Client: My 63-residue minibinder covers a helix and the neighbouring strands on the transcriptional regulator MraZ from Actinomycetota.

The target is: MAFRGQYEHSLDGKDRLTVPARFRAALSEGIVLVAGLDPCVELYTPRGYEEFSQRFLADLNRLGKRGRMMYRRFNASAQDEGLDSAGRVRIARHLIEHAELGGPCMVVGVADHLEVWNPTRWAEHYAELDQQAERMAEELAAGPGAAG

The starting binder is: SRKDFLIRLIERIAPKDIKYAKSKEQAREIARRLKKVLRSMGDNPRAKRLERTVDRLEKARLS

Structure prediction before any mutation:
């Protein structure tokens, strides 16, 4: 299942995020939470995180300092969780602090994972994406066709 | 239409984000970021009205 859309949700007093109902079946076998490179919490299915790790993290040169730092960055921050009977997931304090989550949250589907954002940081990021969309499209188009 | 989406998003989140900020410093930073986004929309009348609303929400929270 591809995760799509933007959904306003919140953390409750026990640091539990209500997951949008449409995604609960996909997450029913577990959730891997990690600190994103942006100020967000990324939520993966266990299979999705394995695929992310194989595709993205396995290509890092772990004999180099940057590769070791990135590998640790994702895996040491990772939290394995499950949905409770009400469709909520607990988010660890270090992830809440990383994403600056205070109560209101924005849950964003990004194909192979969900992202949980502070809503103000999401509004800022979304505006930046829109402003830079043409430049990013040109960079992608320039790869195989322009440079050879 | 993307300006409309951002305006509607900020209209929905600003009262909650400012009200539930953990500190006055955080509320000030939230307001600063949202106003910066609204200012980037140029002379949009709805964005300017919302900027004034965010300013009022900030001042009320800081008082």

Consultant: The binder's first helix lies across target P119, A123, Y126 and A127, with salt bridges to E8 and D130 at either side. Its second helix covers target T120, R121 and E124. Every structure and binding verdict here comes from computation, not experiment.

Client: The first mutant has L to Q at position 6 and D to L at position 17. L6 rests on target A127, while D17 touches P119 and hydrogen-bonds to T120. What happens?

Consultant: The pair is predicted to be strongly deleterious. No reliable pose emerges, so contacts cannot show which edit matters.

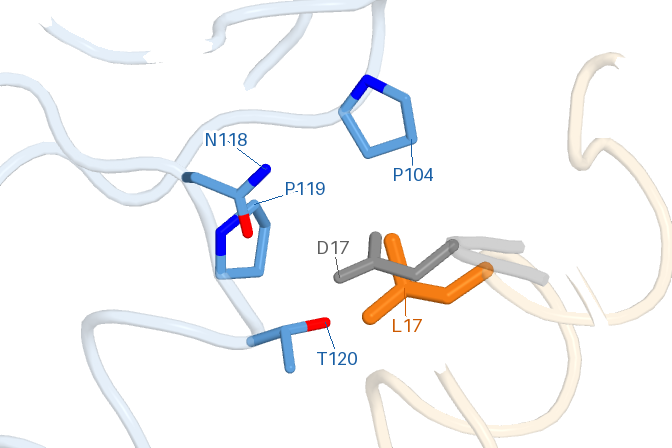
D to L at position 17 near target P119 and T120, with the old side chain gray, the new orange and target residues blue. Here and below, any dashes link polar atoms that lie close in one sampled model; some don't hold up in repeat predictions, and the text doesn't count them.

Client: What about R to Y at position 2, where arginine forms a salt bridge with target D130?

Consultant: It is less likely to bind, by the model. Tyrosine still touches D130 but cannot pair with its charge, which probably explains the loss.

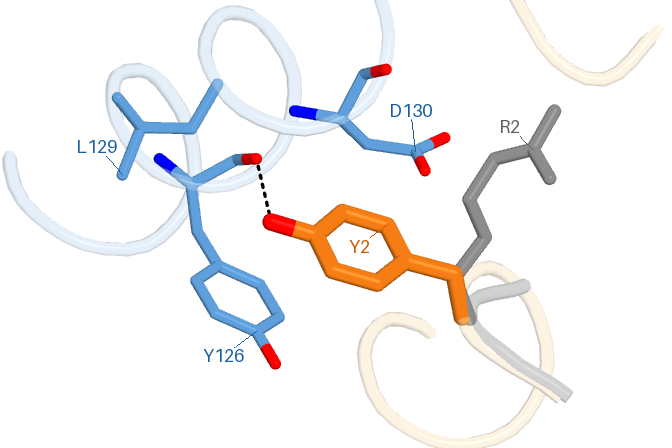
R to Y at position 2, beside target Y126 and D130.

Client: And D to E at position 17, the aspartate against target P119 and T120?

Consultant: That is predicted to be neutral. The longer acid keeps the same packing and hydrogen bonds, and the starting design remains the current lead.

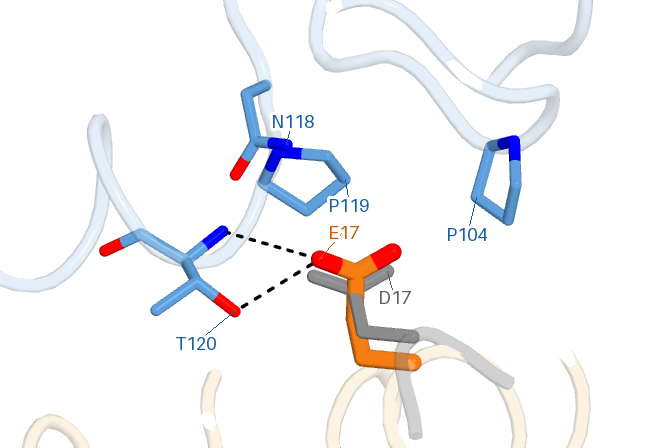
D to E at position 17, beside target P119 and T120.

Client: Next come F to Y at position 5, L to F at position 9 and K to R at position 16. F5 touches target Q6 and Y126, L9 touches A123, and K16 grazes P104.

Consultant: The modelled interface improves, making this the current lead. Y5 hydrogen-bonds to target Q6 and W122, F9 spreads over M106, P119, W122 and A123, and R16 forms a salt bridge with E8. Binder D17 loses its hydrogen bonds, but fuller hydrophobic packing and new polar partners plausibly outweigh that. No single edit can take the credit.

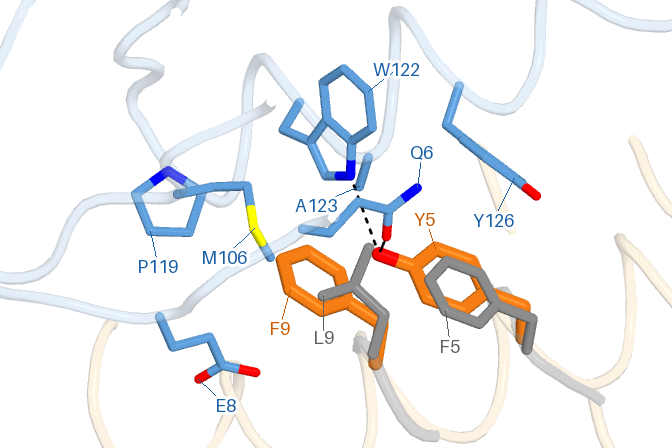
L to F at position 9 and F to Y at position 5, near target Q6, M106 and W122.

Client: What of L to W at position 6 with L to V at position 34? L6 now meets target A123, Y126 and A127, and L34 meets T120.

Consultant: They are predicted to impair binding severely. V34 still touches target T120, but W6 reaches W122, and binder Y5 trades its hydrogen bonds for one to target E8. The bulky indole may displace Y5.

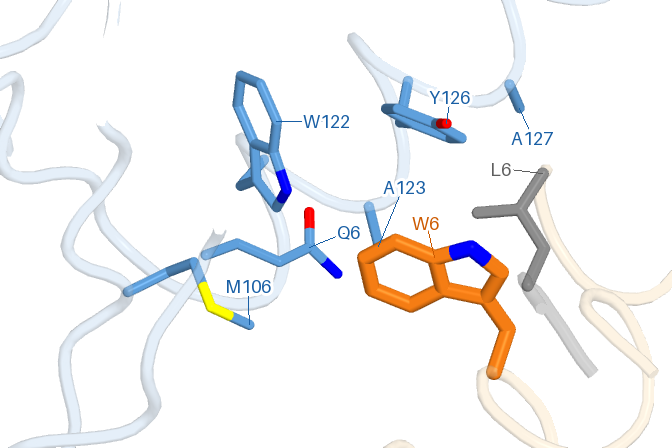
L to W at position 6, near target W122, A123 and Y126.

Client: Take F to L at position 9 and R to D at position 33. F9 covers the patch around target M106; R33 lies along T120 and R121 and pairs with E124.

Consultant: This mutant is far less likely to bind, by the model, and has no dependable pose. Losing the ring and putting an acid near target E124 could both contribute.

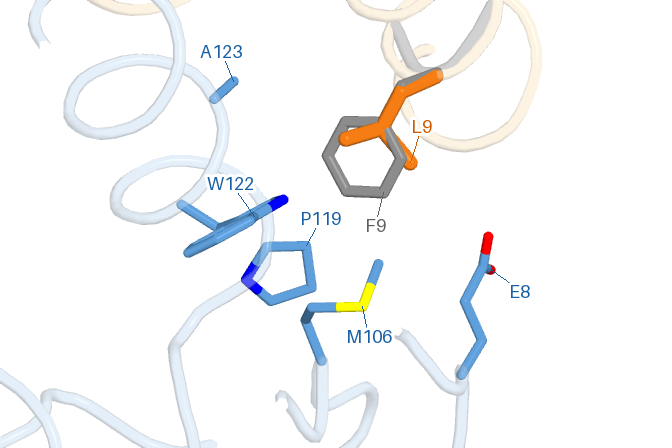
F to L at position 9, overlaid on the earlier pose near target M106 and W122.

Client: How about E to T at position 11 and D to M at position 17? E11 has no stable contact, and D17 now only brushes target P104, P119 and T120.

Consultant: These are predicted to be beneficial, and both carry forward. M17 settles against target P104 and P119, whose nonpolar rings probably suit methionine better than an acid. T11 makes no lasting contact, though its contribution is not isolated.

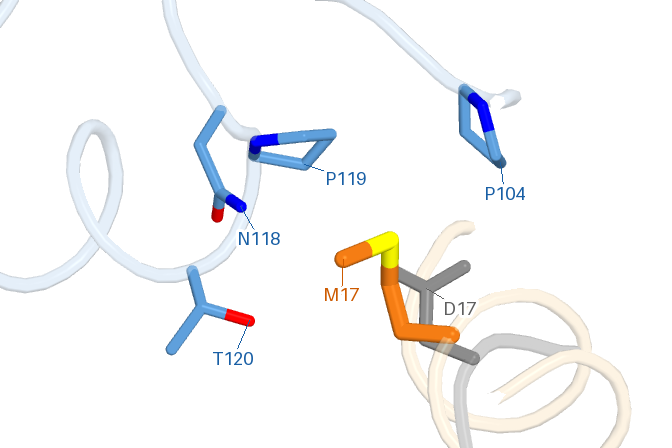
D to M at position 17, beside target P104 and P119.

Client: Consider F to L at position 9, I to F at position 13 and R to Y at position 33. F9 and I13 share target P119, and R33 pairs with E124.

Consultant: Binding is predicted to be much weaker. There is no trustworthy pose, so the missing F9 ring and R33 charge are only suspects.

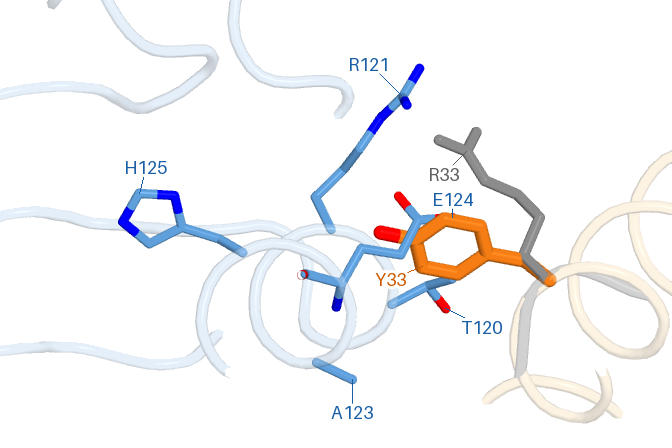
R to Y at position 33, overlaid on the earlier pose near target R121 and E124.

Client: And Y to S at position 20, where tyrosine has no steady partner?

Consultant: It is predicted to improve binding and joins the current lead. S20 merely skims target G102 and P104, so the contacts do not explain the gain.

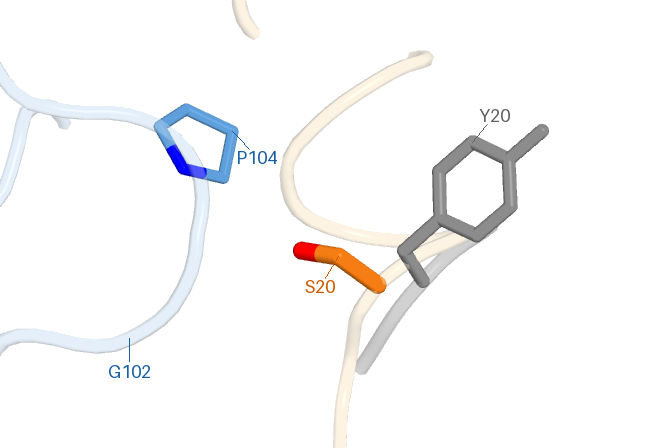
Y to S at position 20, near target G102 and P104.

Client: Now F to V at position 9, R to K at position 12 and L to F at position 34. F9 covers the target's M106 patch, R12 pairs with E8, and L34 touches T120.

Consultant: The modelled interface deteriorates sharply. K12 keeps the salt bridge and F34 touches target P119 and T120, but V9 scarcely reaches M106. Valine is probably too small for that patch.

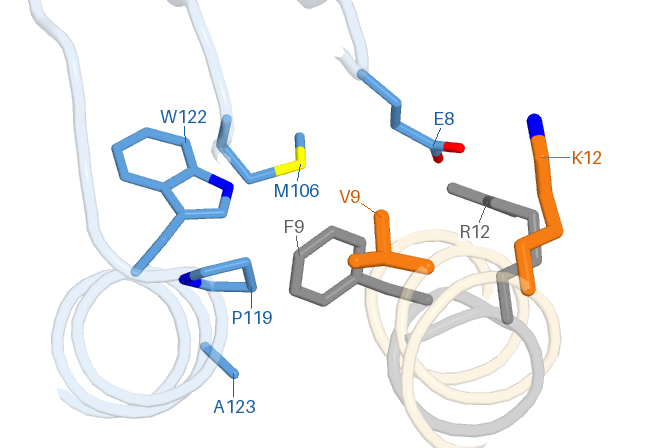
F to V at position 9 and R to K at position 12, near target E8 and M106.

Client: What about Y to V at position 5, F to I at position 9 and R to Q at position 33? The old residues' partners include target Q6, M106 and E124, respectively.

Consultant: Together they are predicted to be highly deleterious. The pose is uncertain, but removing two rings and a charge plausibly costs several anchors at once.

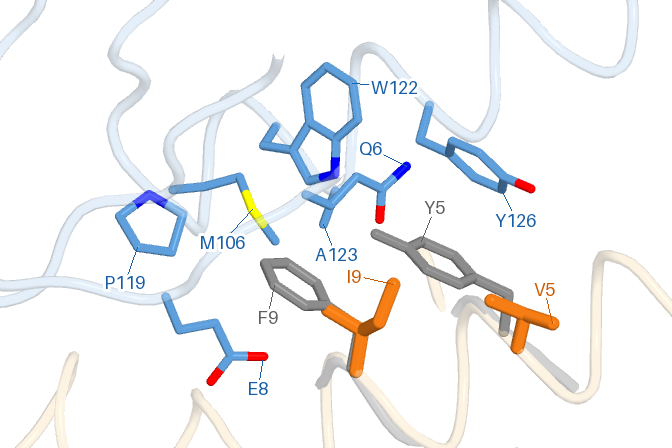
F to I at position 9 and Y to V at position 5, overlaid on the earlier pose near target W122 and Y126.

Client: And L to K at position 6 alone, replacing the leucine on target A123, Y126 and A127?

Consultant: It is predicted to bind far more weakly. K6 gains a salt bridge with target D130 but leaves A123, suggesting that a charge pair cannot replace snug nonpolar packing here.

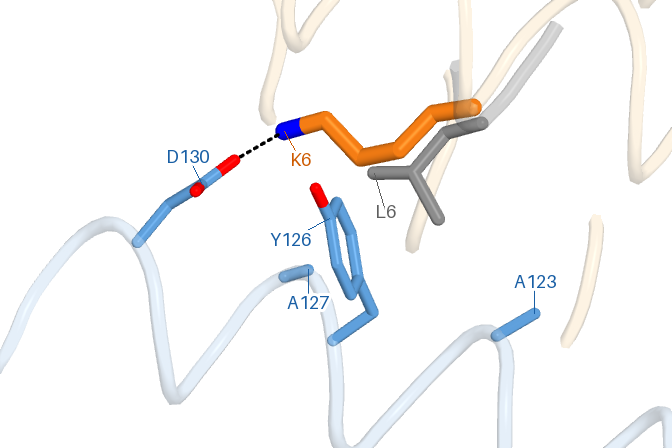
L to K at position 6, near target A123 and D130.

Client: Suppose L to Q at position 6 accompanies R to Y at position 33, changing the residues on target A123 and E124.

Consultant: By the model, binding is much less likely. No convincing pose forms; a polar amide on a nonpolar surface and a lost salt bridge may each matter.

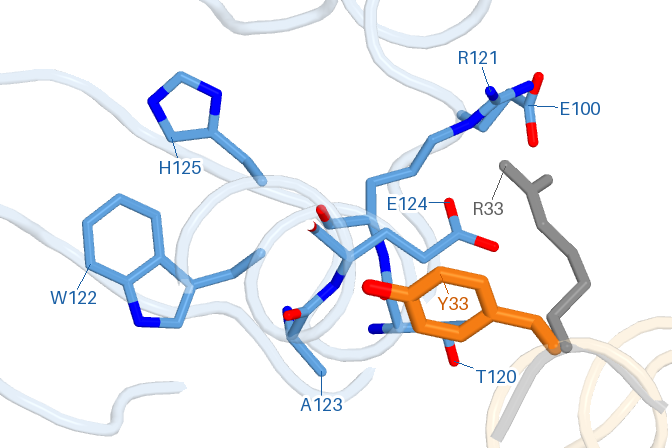
R to Y at position 33, overlaid on the earlier pose near target T120 and E124.

Client: What does L to W at position 6 do by itself, where leucine meets target A123, Y126 and A127?

Consultant: It is predicted to impair binding greatly. W6 adds contacts with target W122 and D130, yet binder Y5 loses its packing and its hydrogen bond to W122. Tryptophan apparently crowds its neighbour, even with position 34 unchanged.

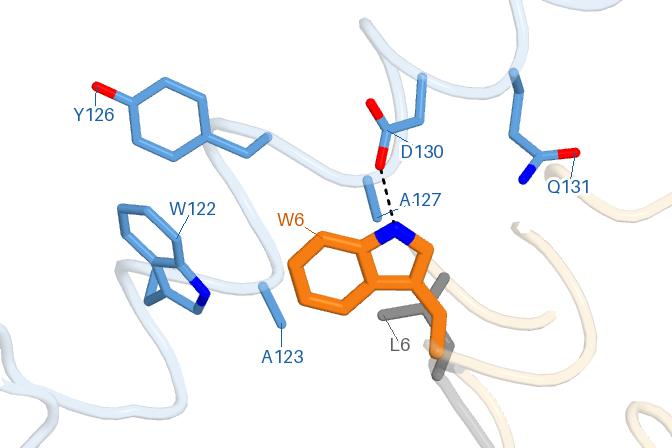
L to W at position 6, near target W122, Y126 and D130.

Client: How do R to N at position 2 and I to F at position 13 fare? R2 pairs with target D130, and I13 touches P119.

Consultant: The modelled interface deteriorates. N2 hydrogen-bonds to target Y126 and D130, and F13 additionally reaches E8, P104 and M106. Those contacts may not repay the lost salt bridge, though either edit could be responsible.

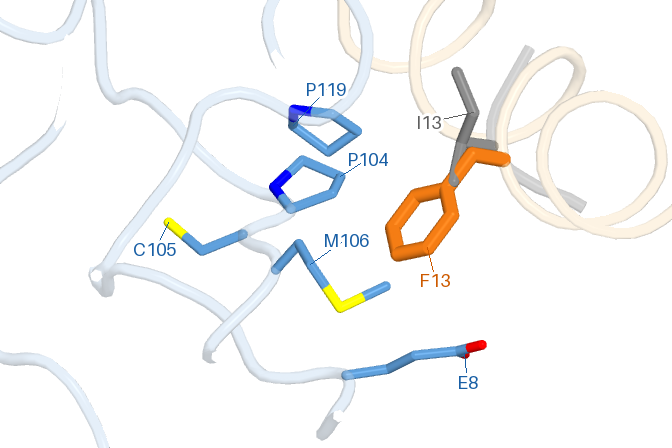
I to F at position 13, near target P104, M106 and P119.

Client: Then R to T at position 2 with Y to L at position 5? R2 pairs with target D130, while Y5 hydrogen-bonds to Q6 and W122.

Consultant: Much weaker binding is predicted. T2 touches target Y126 and D130 without a salt bridge, and L5 only grazes Y126. Both probably lack the reach and chemistry of the originals.

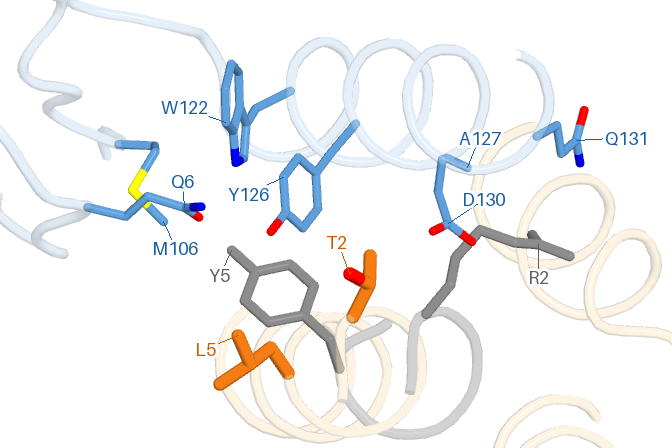
R to T at position 2 and Y to L at position 5, near target Y126 and D130.

Client: And R to G at position 8, which has no regular target contact?

Consultant: The edit is predicted to be neutral, and the current lead stays. Glycine makes no steady contact either, so this side chain seems to matter little at the interface.

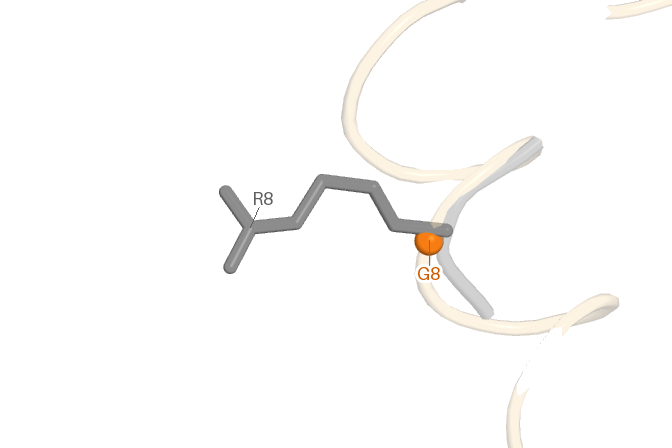
R to G at position 8, with no target residue close enough to draw.

Client: What about R to D at position 2 and Y to R at position 5? R2 meets target D130, and Y5 meets Q6, W122 and Y126.

Consultant: That is predicted to be severely deleterious. D2 sits near target D130, probably repelling it, while R5 hardly reaches Y126 and lacks tyrosine's hydrogen bonds.

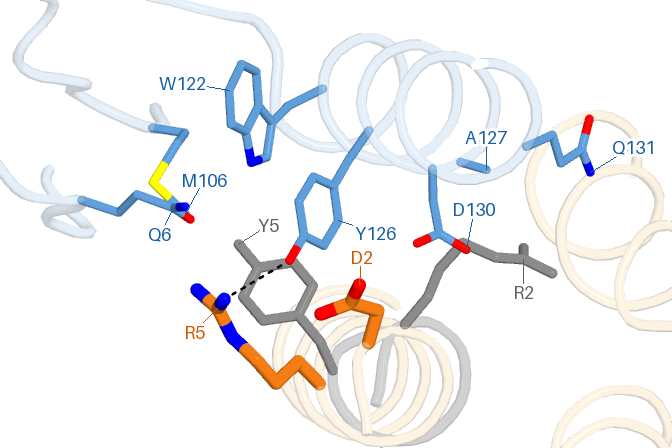
Y to R at position 5 and R to D at position 2, near target Q6, Y126 and D130.

Client: Which design comes out best?

Consultant: The current lead, carrying Y5, F9, T11, R16, M17 and S20, is predicted to bind far more tightly than the start, with a confidently modelled interface: SRKDYLIRFITRIAPRMIKSAKSKEQAREIARRLKKVLRSMGDNPRAKRLERTVDRLEKARLS

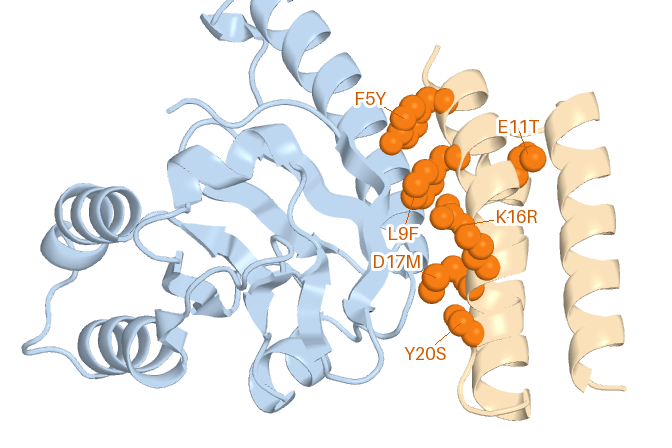
The final complex, with the target pale blue, the binder pale orange and changed side chains as orange spheres.

Client: So what does this target want from a binder?

Consultant: The predictions favor a fitted nonpolar centre: leucine at position 6 against target A123, Y126 and A127, phenylalanine at 9 over M106 and W122, and methionine at 17 on P104 and P119. Tyrosine at 5 adds packing and hydrogen bonds. Around these, they favor positive charges, at binder position 2 for target D130, at 12 and 16 for E8, and at 33 for E124. Single edits support positions 2 and 6; the other preferences are inferred from combined edits and contacts.

Avoid charge or excess bulk at position 6, smaller aliphatic residues at 5 and 9, and acids facing the target's acids. Extra contacts appear to help little when they cost an existing anchor.